Design review of an antibody Fv against a DUF190 domain-containing protein

The Fv covers a patch of its target, a DUF190 domain-containing protein, where a loop bearing adjacent tryptophan and tyrosine side chains lies beside helices that mix nonpolar and charged residues.

Target sequence: MKQSGIGRLLRIFVDENDRWYGQPLYTAIVEALRRNGAAGATVFRSVEGFGAHRELHQAHIFSLMPNLPILIEVVDSEERIDALVPLIEEMVSEGLVTLERVEFFRYSREPG

Starting design: VH: QVQLVQSGAEVKKPGASVKVSCKAFGYNLTVLVIHWVRQAPGQGLEWVGWIVLFDGNTNYAQKFQGRVTMTRDTSISTAYMELSRLRSDDTAVYYCARVIYAPKSNGAKFYWGQGTMVTVSS VL: DIQMTQSPSSVSASVGDRVTIACRASQSIGNNLNWYQQRPGKAPQLLIYAASKLQSGVPSRFSGSGSGTDFTLTINSLQPEDFATYYCQQDEDYILTFGGGTKLEIK

In silico complex, binder last:
């Protein structure tokens, strides 16, 4: 079954070493999204970048504890994403959150 | 916006258990963590632990490890703190507090329930 | 573990006085420090958050300063309703650590 529509792409940029109540912030964000009805979320670890602290970070061998930018992407209906944004704003004290309009196609088995 | 309303005062005997509830009114996706803090009569404030509401994850002060259990029921927007094997020095007012972390605030704000008096006496 | 040391433990003062209360953290907590006022029989009430930011509804005679490890609450021109106990609190490590409190009493 194929569903399509106009939705929203939520992107959340945080640093790998950010912590939130005993766990990596990016892990906590994904779990919070899942528990609050997000259709899905994907986490990307960068190989190079800089975040809110404006320090260039690289994933290479002479850095014992690199703090690389992490990107979390969620695609869902505008209604669902708008409901999730306040949650993300409470968890992200430093970082970037962006919203984009997208056309999506969702494929699922039976029936519907 | 969100108000925290706690269960009523309790009187218990040594060795018993008590379960205090904390209900969030006006709850939405913005109430993520509940802390529990107590204050014995004439004493300062003492942290007991926290619970993350969406997954139930907890962290307890070492003093209370093995005696405290924090739970929640998200369907009724309620957090619970249960303290077992009560002693007379557990007599205190127990508070729940919500935490708001927001970039606009540049910090954490804490909003407190009204408190629940727990008296432990023979 | 972060420890909070608050001084003095009590202060006697008169209406109109300027009062200063100090709080020291055992390690840097940035500006992650709150100040509370507690009147007898009531829950603590937030006065200052992020070390220096005034909570809505709190009179401007209250001010906070400091960062890192050393923090100060100042009450300019003390009023009768300010006689209460004051606590500092940090949660940089997601553990609430309170100072021992300062009881402000009328002289």
């Amino acid at each position: 079954m194929k569903q399509s529509g106009i939705g929203r792409l939520l992107r959340i940029f945080v640093d790998e070493n950010d912590r939130w109540y005993g766990q990596p912030l990016y892990t906590a964000i994904v779990e919070a999204l899942r528990r609050n009805g997000a259709a899905g979320a994907t986490v990307f670890r960068s190989v190079e970048g800089f975040g809110a602290h404006r320090e260039l970070h690289q994933a290479h061998i002479f850095s014992l504890m690199p703090n690389l930018p992490i990107l979390i992407e969620v695609v869902d209906s505008e209604e669902r994403i708008d409901a999730l944004v306040p949650l993300i704003e409470e968890m992200v004290s430093e970082g970037l959150v962006t919203l984009e309009r997208v056309e999506f196609f969702r494929y699922s088995r039976e029936p519907g | 916006q969100v108000q925290l309303v706690q269960s009523g005062a309790e009187v218990k005997k040594p060795g018993a258990s008590v379960k205090v509830s904390c209900k969030a009114f006006g709850y939405n996706l913005t109430v993520l963590v509940i802390h529990w803090v107590r204050q014995a009569p004439g004493q300062g404030l003492e942290w007991v632990g926290w619970i993350v509401l969406f997954d139930g994850n907890t962290n307890y002060a070492q003093k209370f490890q093995g005696r405290v259990t924090m739970t929640r029921d998200t369907s009724i927007s309620t957090a619970y703190m249960e303290l077992s094997r009560l002693r007379s020095d557990d007599t205190a007012v127990y508070y729940c507090a919500r935490v708001i972390y927001a970039p606009k605030s540049n910090g954490a704000k804490f909003y407190w329930g009204q408190g629940t008096m727990v008296t432990v006496s023979s | 573990d972060i420890q909070m040391t608050q001084s003095p433990s009590s202060v006697s003062a008169s209406v109109g006085d300027r009062v200063t209360i100090a709080c020291r953290a055992s390690q840097s907590i940035g500006n992650n420090l709150n100040w509370y006022q507690q009147r007898p029989g009531k829950a603590p009430q937030l006065l200052i958050y992020a070390a220096s930011k005034l909570q809505s509804g709190v009179p401007s005679r209250f001010s906070g300063s400091g960062s890192g490890t050393d923090f100060t609450l100042t009450i300019n021109s003390l009023q009768p309703e300010d006689f209460a106990t004051y606590y500092c609190q940090q949660d940089e490590d997601y553990i609430l650590t309170f100072g021992g409190g300062t009881k402000l009493e009328i002289k």

Numbering runs sequentially along each chain, and binder residues are marked VH or VL. All structures and outcomes here are computed, not measured, with the effect of each change inferred from the predicted interface.

At the start, the target's aromatic pair, W20 and Y21, lies against VH V33, VH V52 and VL Y94. Target Y21 also meets VH H35 and VH W50, while VH L32 and VH F54 each reach from target W20 to the helices. VH L29 rests on target N36, and the framework residue VH R72 sits near the like charge of target R35.

1. VH H35F, in CDR-H1, is predicted to destabilize the complex relative to the starting design and is not kept. The histidine hydrogen-bonds to target Y21, which a phenylalanine ring has no polar atoms to do. Losing that bond is a plausible cause, but the variant cannot be placed reliably enough to tell what the new ring touches.

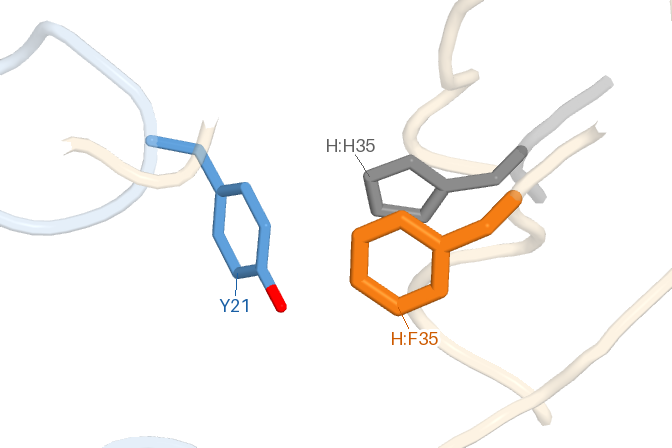
VH H35F beside target Y21, with the old side chain in gray, the new one in orange and the target in blue. Throughout, dashed lines are the polar contacts of just the one model drawn; the text follows the consensus of the predictions, so the two can differ.

2. With VH V99P, in CDR-H3, predicted affinity increases greatly, and this becomes the best design so far. Valine and proline both merely graze target Y21 and E90, so their direct contacts do not explain the gain. Proline restricts the backbone and may hold the loop in a shape that suits the wider interface.

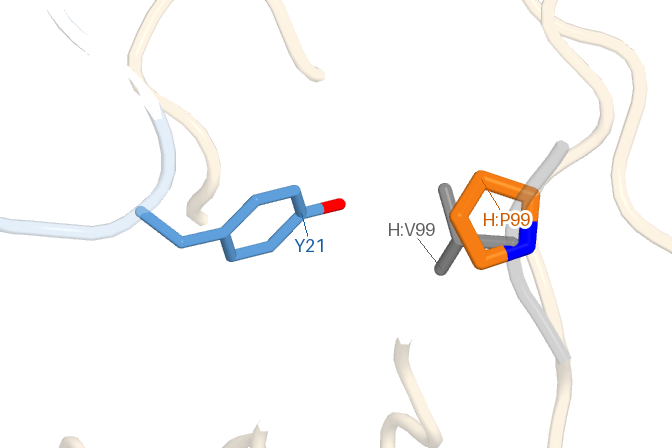
VH V99P shown with target Y21.

3. VH V31I, in CDR-H1, leaves predicted affinity about where it was, and valine stays. Neither side chain makes lasting contact with the target, so the extra carbon of isoleucine probably has nothing to bury itself against.

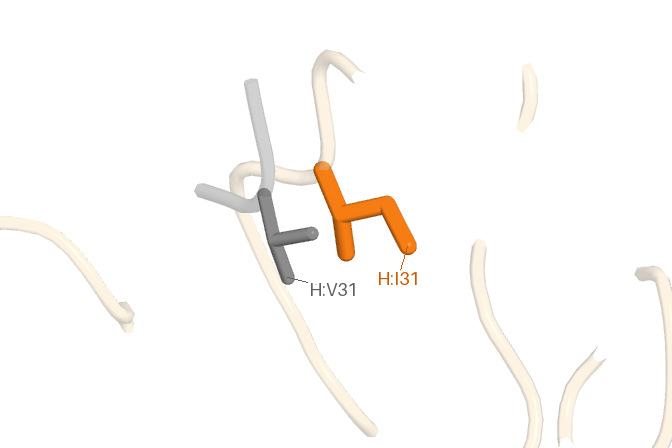
VH V31I, with no target residue near enough to draw.

4. VH F54L, in CDR-H2, is expected to reduce affinity sharply and is dropped. Phenylalanine lies against target W20, E31, A32, R35 and M91, spanning loop and helices. Leucine keeps the backbone hydrogen bond to target R35 but packs only against target A32 and R35. Hydrophobicity alone seems insufficient at a site that can use the breadth of a flat ring.

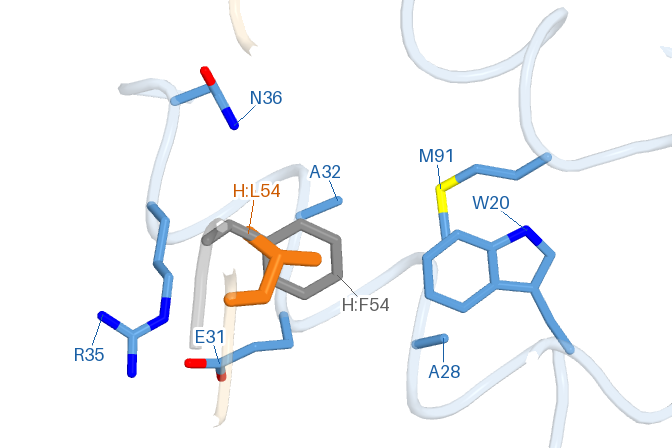
VH F54L among target W20, E31, A32, R35 and M91.

5. VL Y94W, in CDR-L3, is predicted to be harmless but no improvement, so it is not carried forward. Tryptophan retains the packing against target W20 and Y21, and rests on target R19 where tyrosine hydrogen-bonds to its backbone. Elsewhere, VH V52 loses touch with target Y21, VH Y101 parts from target E90, and the backbone bond from VH F54 to target R35 disappears. The larger ring may make up for these losses.

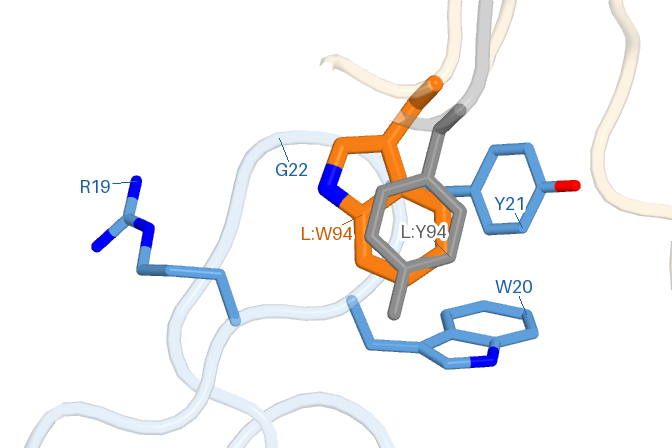
VL Y94W next to target R19, W20, Y21 and G22.

6. VH V52Y, in CDR-H2, is predicted to destabilize the complex severely, and valine is retained. The small branched side chain fits against target W20 and Y21. No dependable arrangement emerges for tyrosine, so crowding of those rings is a reasonable guess that the contacts cannot confirm.

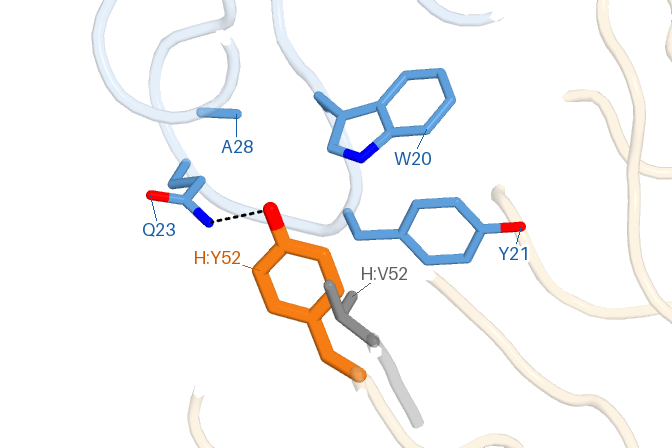
VH V52Y with target W20, Y21, Q23 and A28.

7. VH V33I, in CDR-H1, is expected to hurt and is set aside. Both residues touch target W20 and Y21, so the contacts leave the decline unexplained. Valine may already fill the available space, with little room for even one more carbon.

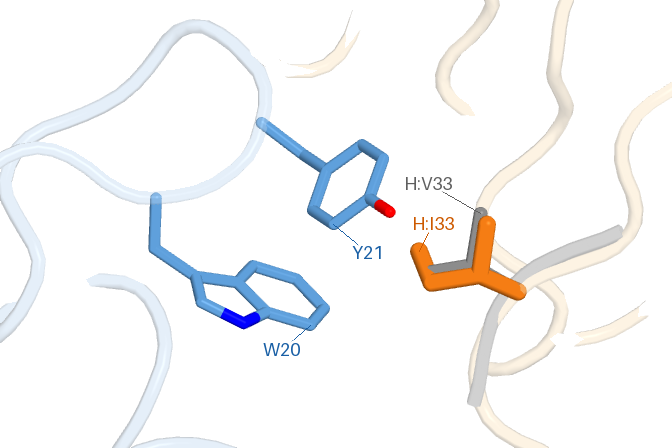
VH V33I beside target W20 and Y21.

8. With VH V52W, predicted affinity decreases steeply, leaving the best design so far unchanged. As with tyrosine, the variant has no trustworthy placement to compare with valine's packing on target W20 and Y21. Taken together, the two aromatic replacements suggest that this CDR-H2 position has room only for a compact side chain.

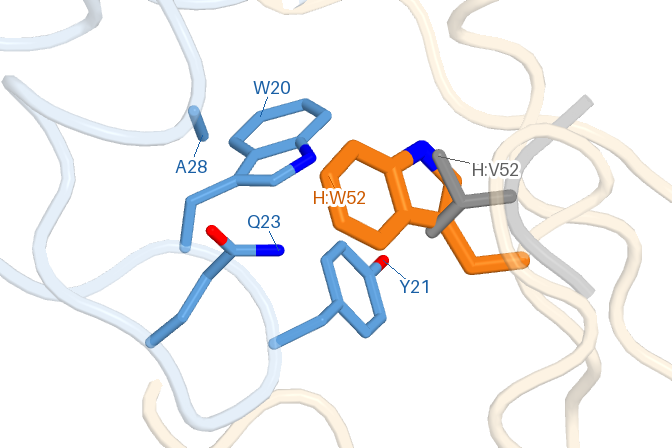
VH V52W with target W20, Y21, Q23 and A28.

9. VH F54Y is predicted to be harmful and is not adopted. Tyrosine keeps the contacts with target W20, E31 and R35 and adds a hydrogen bond to target Q23, but gives up target A32 and M91. VH R72 also ceases to lie near target R35. Satisfying the hydroxyl may draw the ring off its nonpolar seat, at a cost that neither the new bond nor the separation of like charges repays.

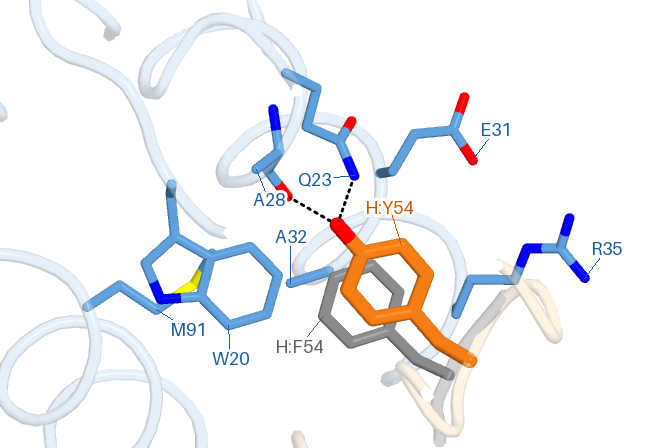
VH F54Y among target W20, Q23, E31, A32, R35 and M91.

10. VH D55Y, in CDR-H2, is expected to hurt badly, so aspartate remains. Its hydrogen bond to target Q23 gives way to tyrosine packing against target Q23 and E31 and bonding to the backbone of target A28. VH N57 gains a bond to the backbone of target Y21, but VH T30 comes off target L87 and VH F54 off target M91. The bulky ring may shift the binder, trading valuable nonpolar packing for less useful contacts.

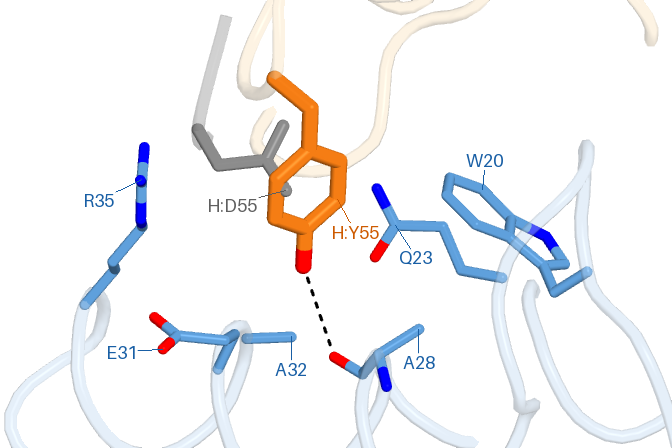
VH D55Y near target W20, Q23, A28 and E31.

11. VH L32F, in CDR-H1, brings a large decrease in predicted affinity and is discarded. Leucine nestles among target W20, L87, E90 and M91, and phenylalanine keeps all of these except E90. That loss seems small for so large an effect, which suggests that a rigid ring also fits this mostly nonpolar site less well than a branched chain.

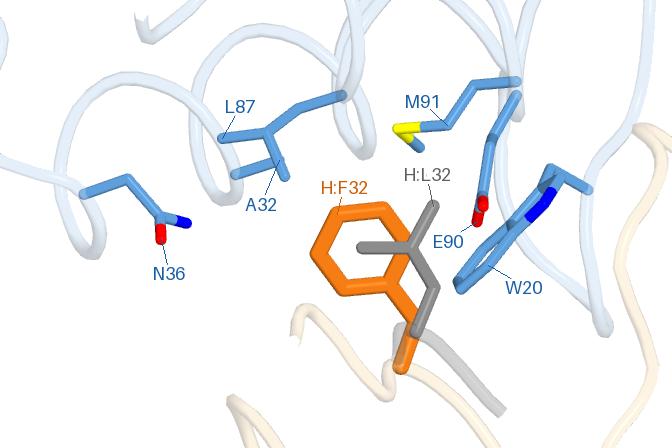
VH L32F among target W20, L87, E90 and M91.

12. VH K104A, in CDR-H3, is expected neither to help nor to hurt, and lysine is kept. Neither residue engages the target consistently. The long side chain and its positive charge therefore appear to contribute little, despite the acidic residues on this face of the target.

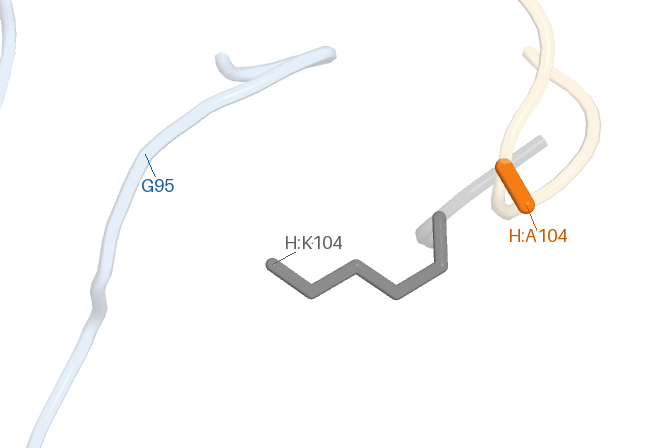
VH K104A shown with target G95.

13. VH L32W is predicted to destabilize the complex strongly, and leucine stays. Tryptophan touches and hydrogen-bonds to target E90 but abandons leucine's contacts with target W20, L87 and M91, while VH F54 also loses target M91. Since phenylalanine fares poorly without target E90 and tryptophan fares poorly with it, size and shape are the likelier common cause.

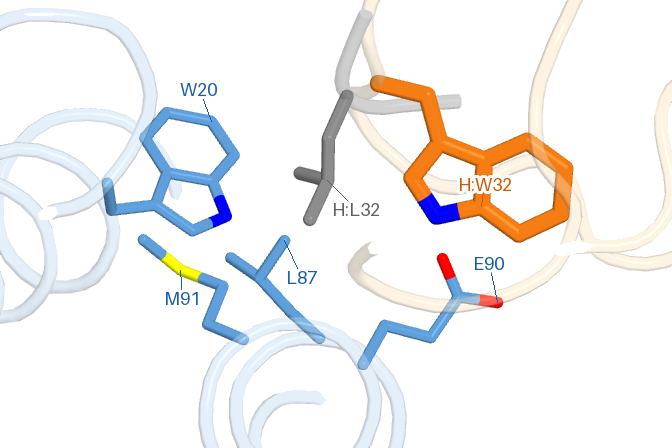
VH L32W among target W20, L87, E90 and M91.

14. VH D55N is expected to enhance affinity, and it joins VH V99P in the best design so far. Asparagine preserves the hydrogen bond to target Q23 and now also bonds to and rests against target E31. The likely reason is that a neutral amide can donate a hydrogen bond to a glutamate that aspartate would repel. Unlike tyrosine, it reaches that residue with almost no added bulk.

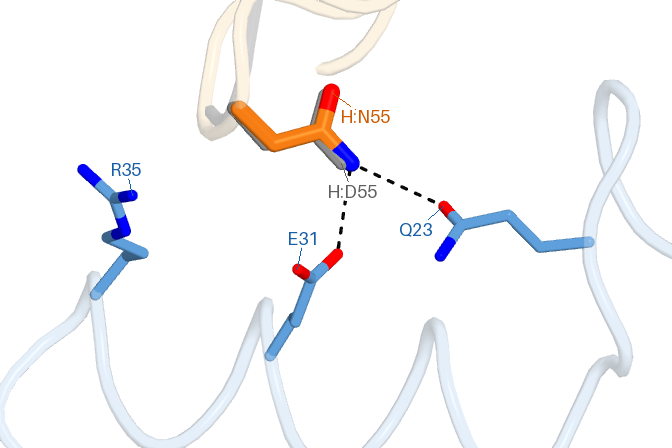
VH D55N beside target Q23, E31 and R35.

15. VH F54P is predicted to be very harmful and is not taken up. Proline holds on to target R35, including the backbone hydrogen bond, but loses target W20, E31, A32 and M91. Elsewhere, VH P103 meets target E89, and VH R72 is no longer close to target R35. These shifts apparently cannot replace the aromatic ring, and proline may also strain CDR-H2.

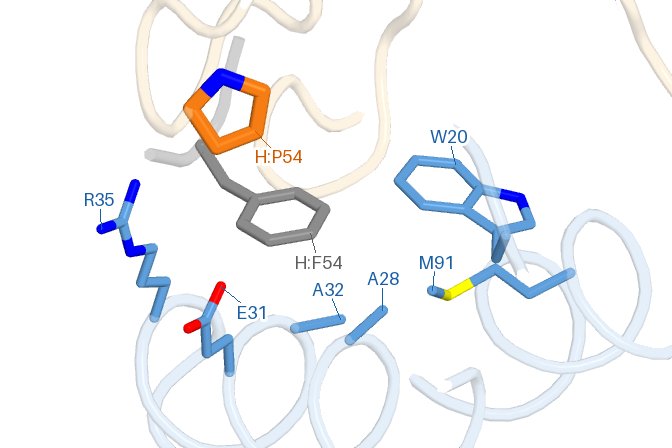
VH F54P with target W20, E31, A32, R35 and M91.

16. VH F54L, now in a design carrying VH N55, is again expected to reduce affinity, and phenylalanine stays. Leucine retains the packing on target A32 and the backbone bond to target R35 but none of the ring's other contacts, and VH H35 stops packing against target Y21. The penalty is less severe than in trial 4, though it too suggests that leucine cannot span the site.

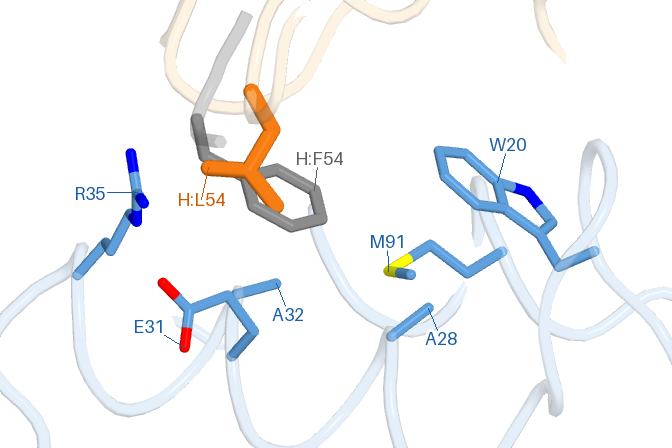
VH F54L with target W20, E31, A32, R35 and M91.

17. VH V31I, repeated with VH N55 in place, is predicted to be roughly neutral and is not kept. This CDR-H1 position still has no persistent target contact with either side chain. The salt bridge between VH R98 and target E90 is lost without evident cost, which hints that the interface does not depend heavily on it.

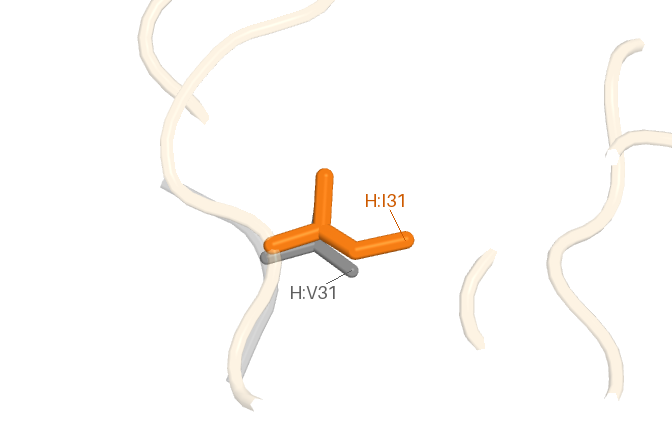
VH V31I, with no target residue within drawing range.

The best design overall is VH V99P + VH D55N, with VL unchanged. Its predicted affinity is far higher than that of the starting design, and its interface is modelled with moderate confidence.

Final design: VH: QVQLVQSGAEVKKPGASVKVSCKAFGYNLTVLVIHWVRQAPGQGLEWVGWIVLFNGNTNYAQKFQGRVTMTRDTSISTAYMELSRLRSDDTAVYYCARPIYAPKSNGAKFYWGQGTMVTVSS VL: DIQMTQSPSSVSASVGDRVTIACRASQSIGNNLNWYQQRPGKAPQLLIYAASKLQSGVPSRFSGSGSGTDFTLTINSLQPEDFATYYCQQDEDYILTFGGGTKLEIK

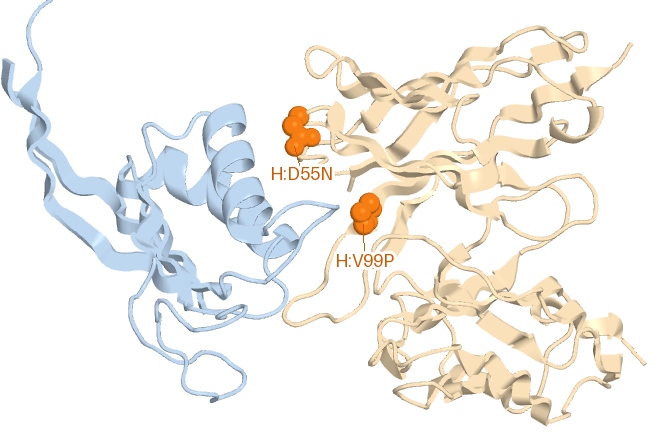
The whole final complex, with the target in pale blue, the binder in pale orange and the side chains of VH V99P + VH D55N as orange spheres.

Against this target, the predictions favor closely fitted nonpolar side chains around target W20 and Y21 and the neighboring helices. Phenylalanine is preferred at VH 54, where it alone among the residues tried reaches target W20, A32 and M91 together. Leucine suits VH 32, against target W20, L87 and M91, and compact valines suit VH 33 and VH 52. The favored polar residues are histidine at VH 35, bonding to target Y21, and asparagine at VH 55, bonding to target Q23 and E31. Proline is strongly preferred to valine at VH 99, probably for the shape it gives CDR-H3. VH 31, VH 104 and VL 94 tolerate the changes tried but gain nothing from them.

The predictions argue against aromatic rings at VH 32, VH 52 and VH 55, extra bulk at VH 33, phenylalanine at VH 35, and a negative charge facing target E31. They also disfavor shrinking VH F54 or adding a hydroxyl to it. A new hydrogen bond appears worthwhile on this surface only when the existing nonpolar packing stays intact.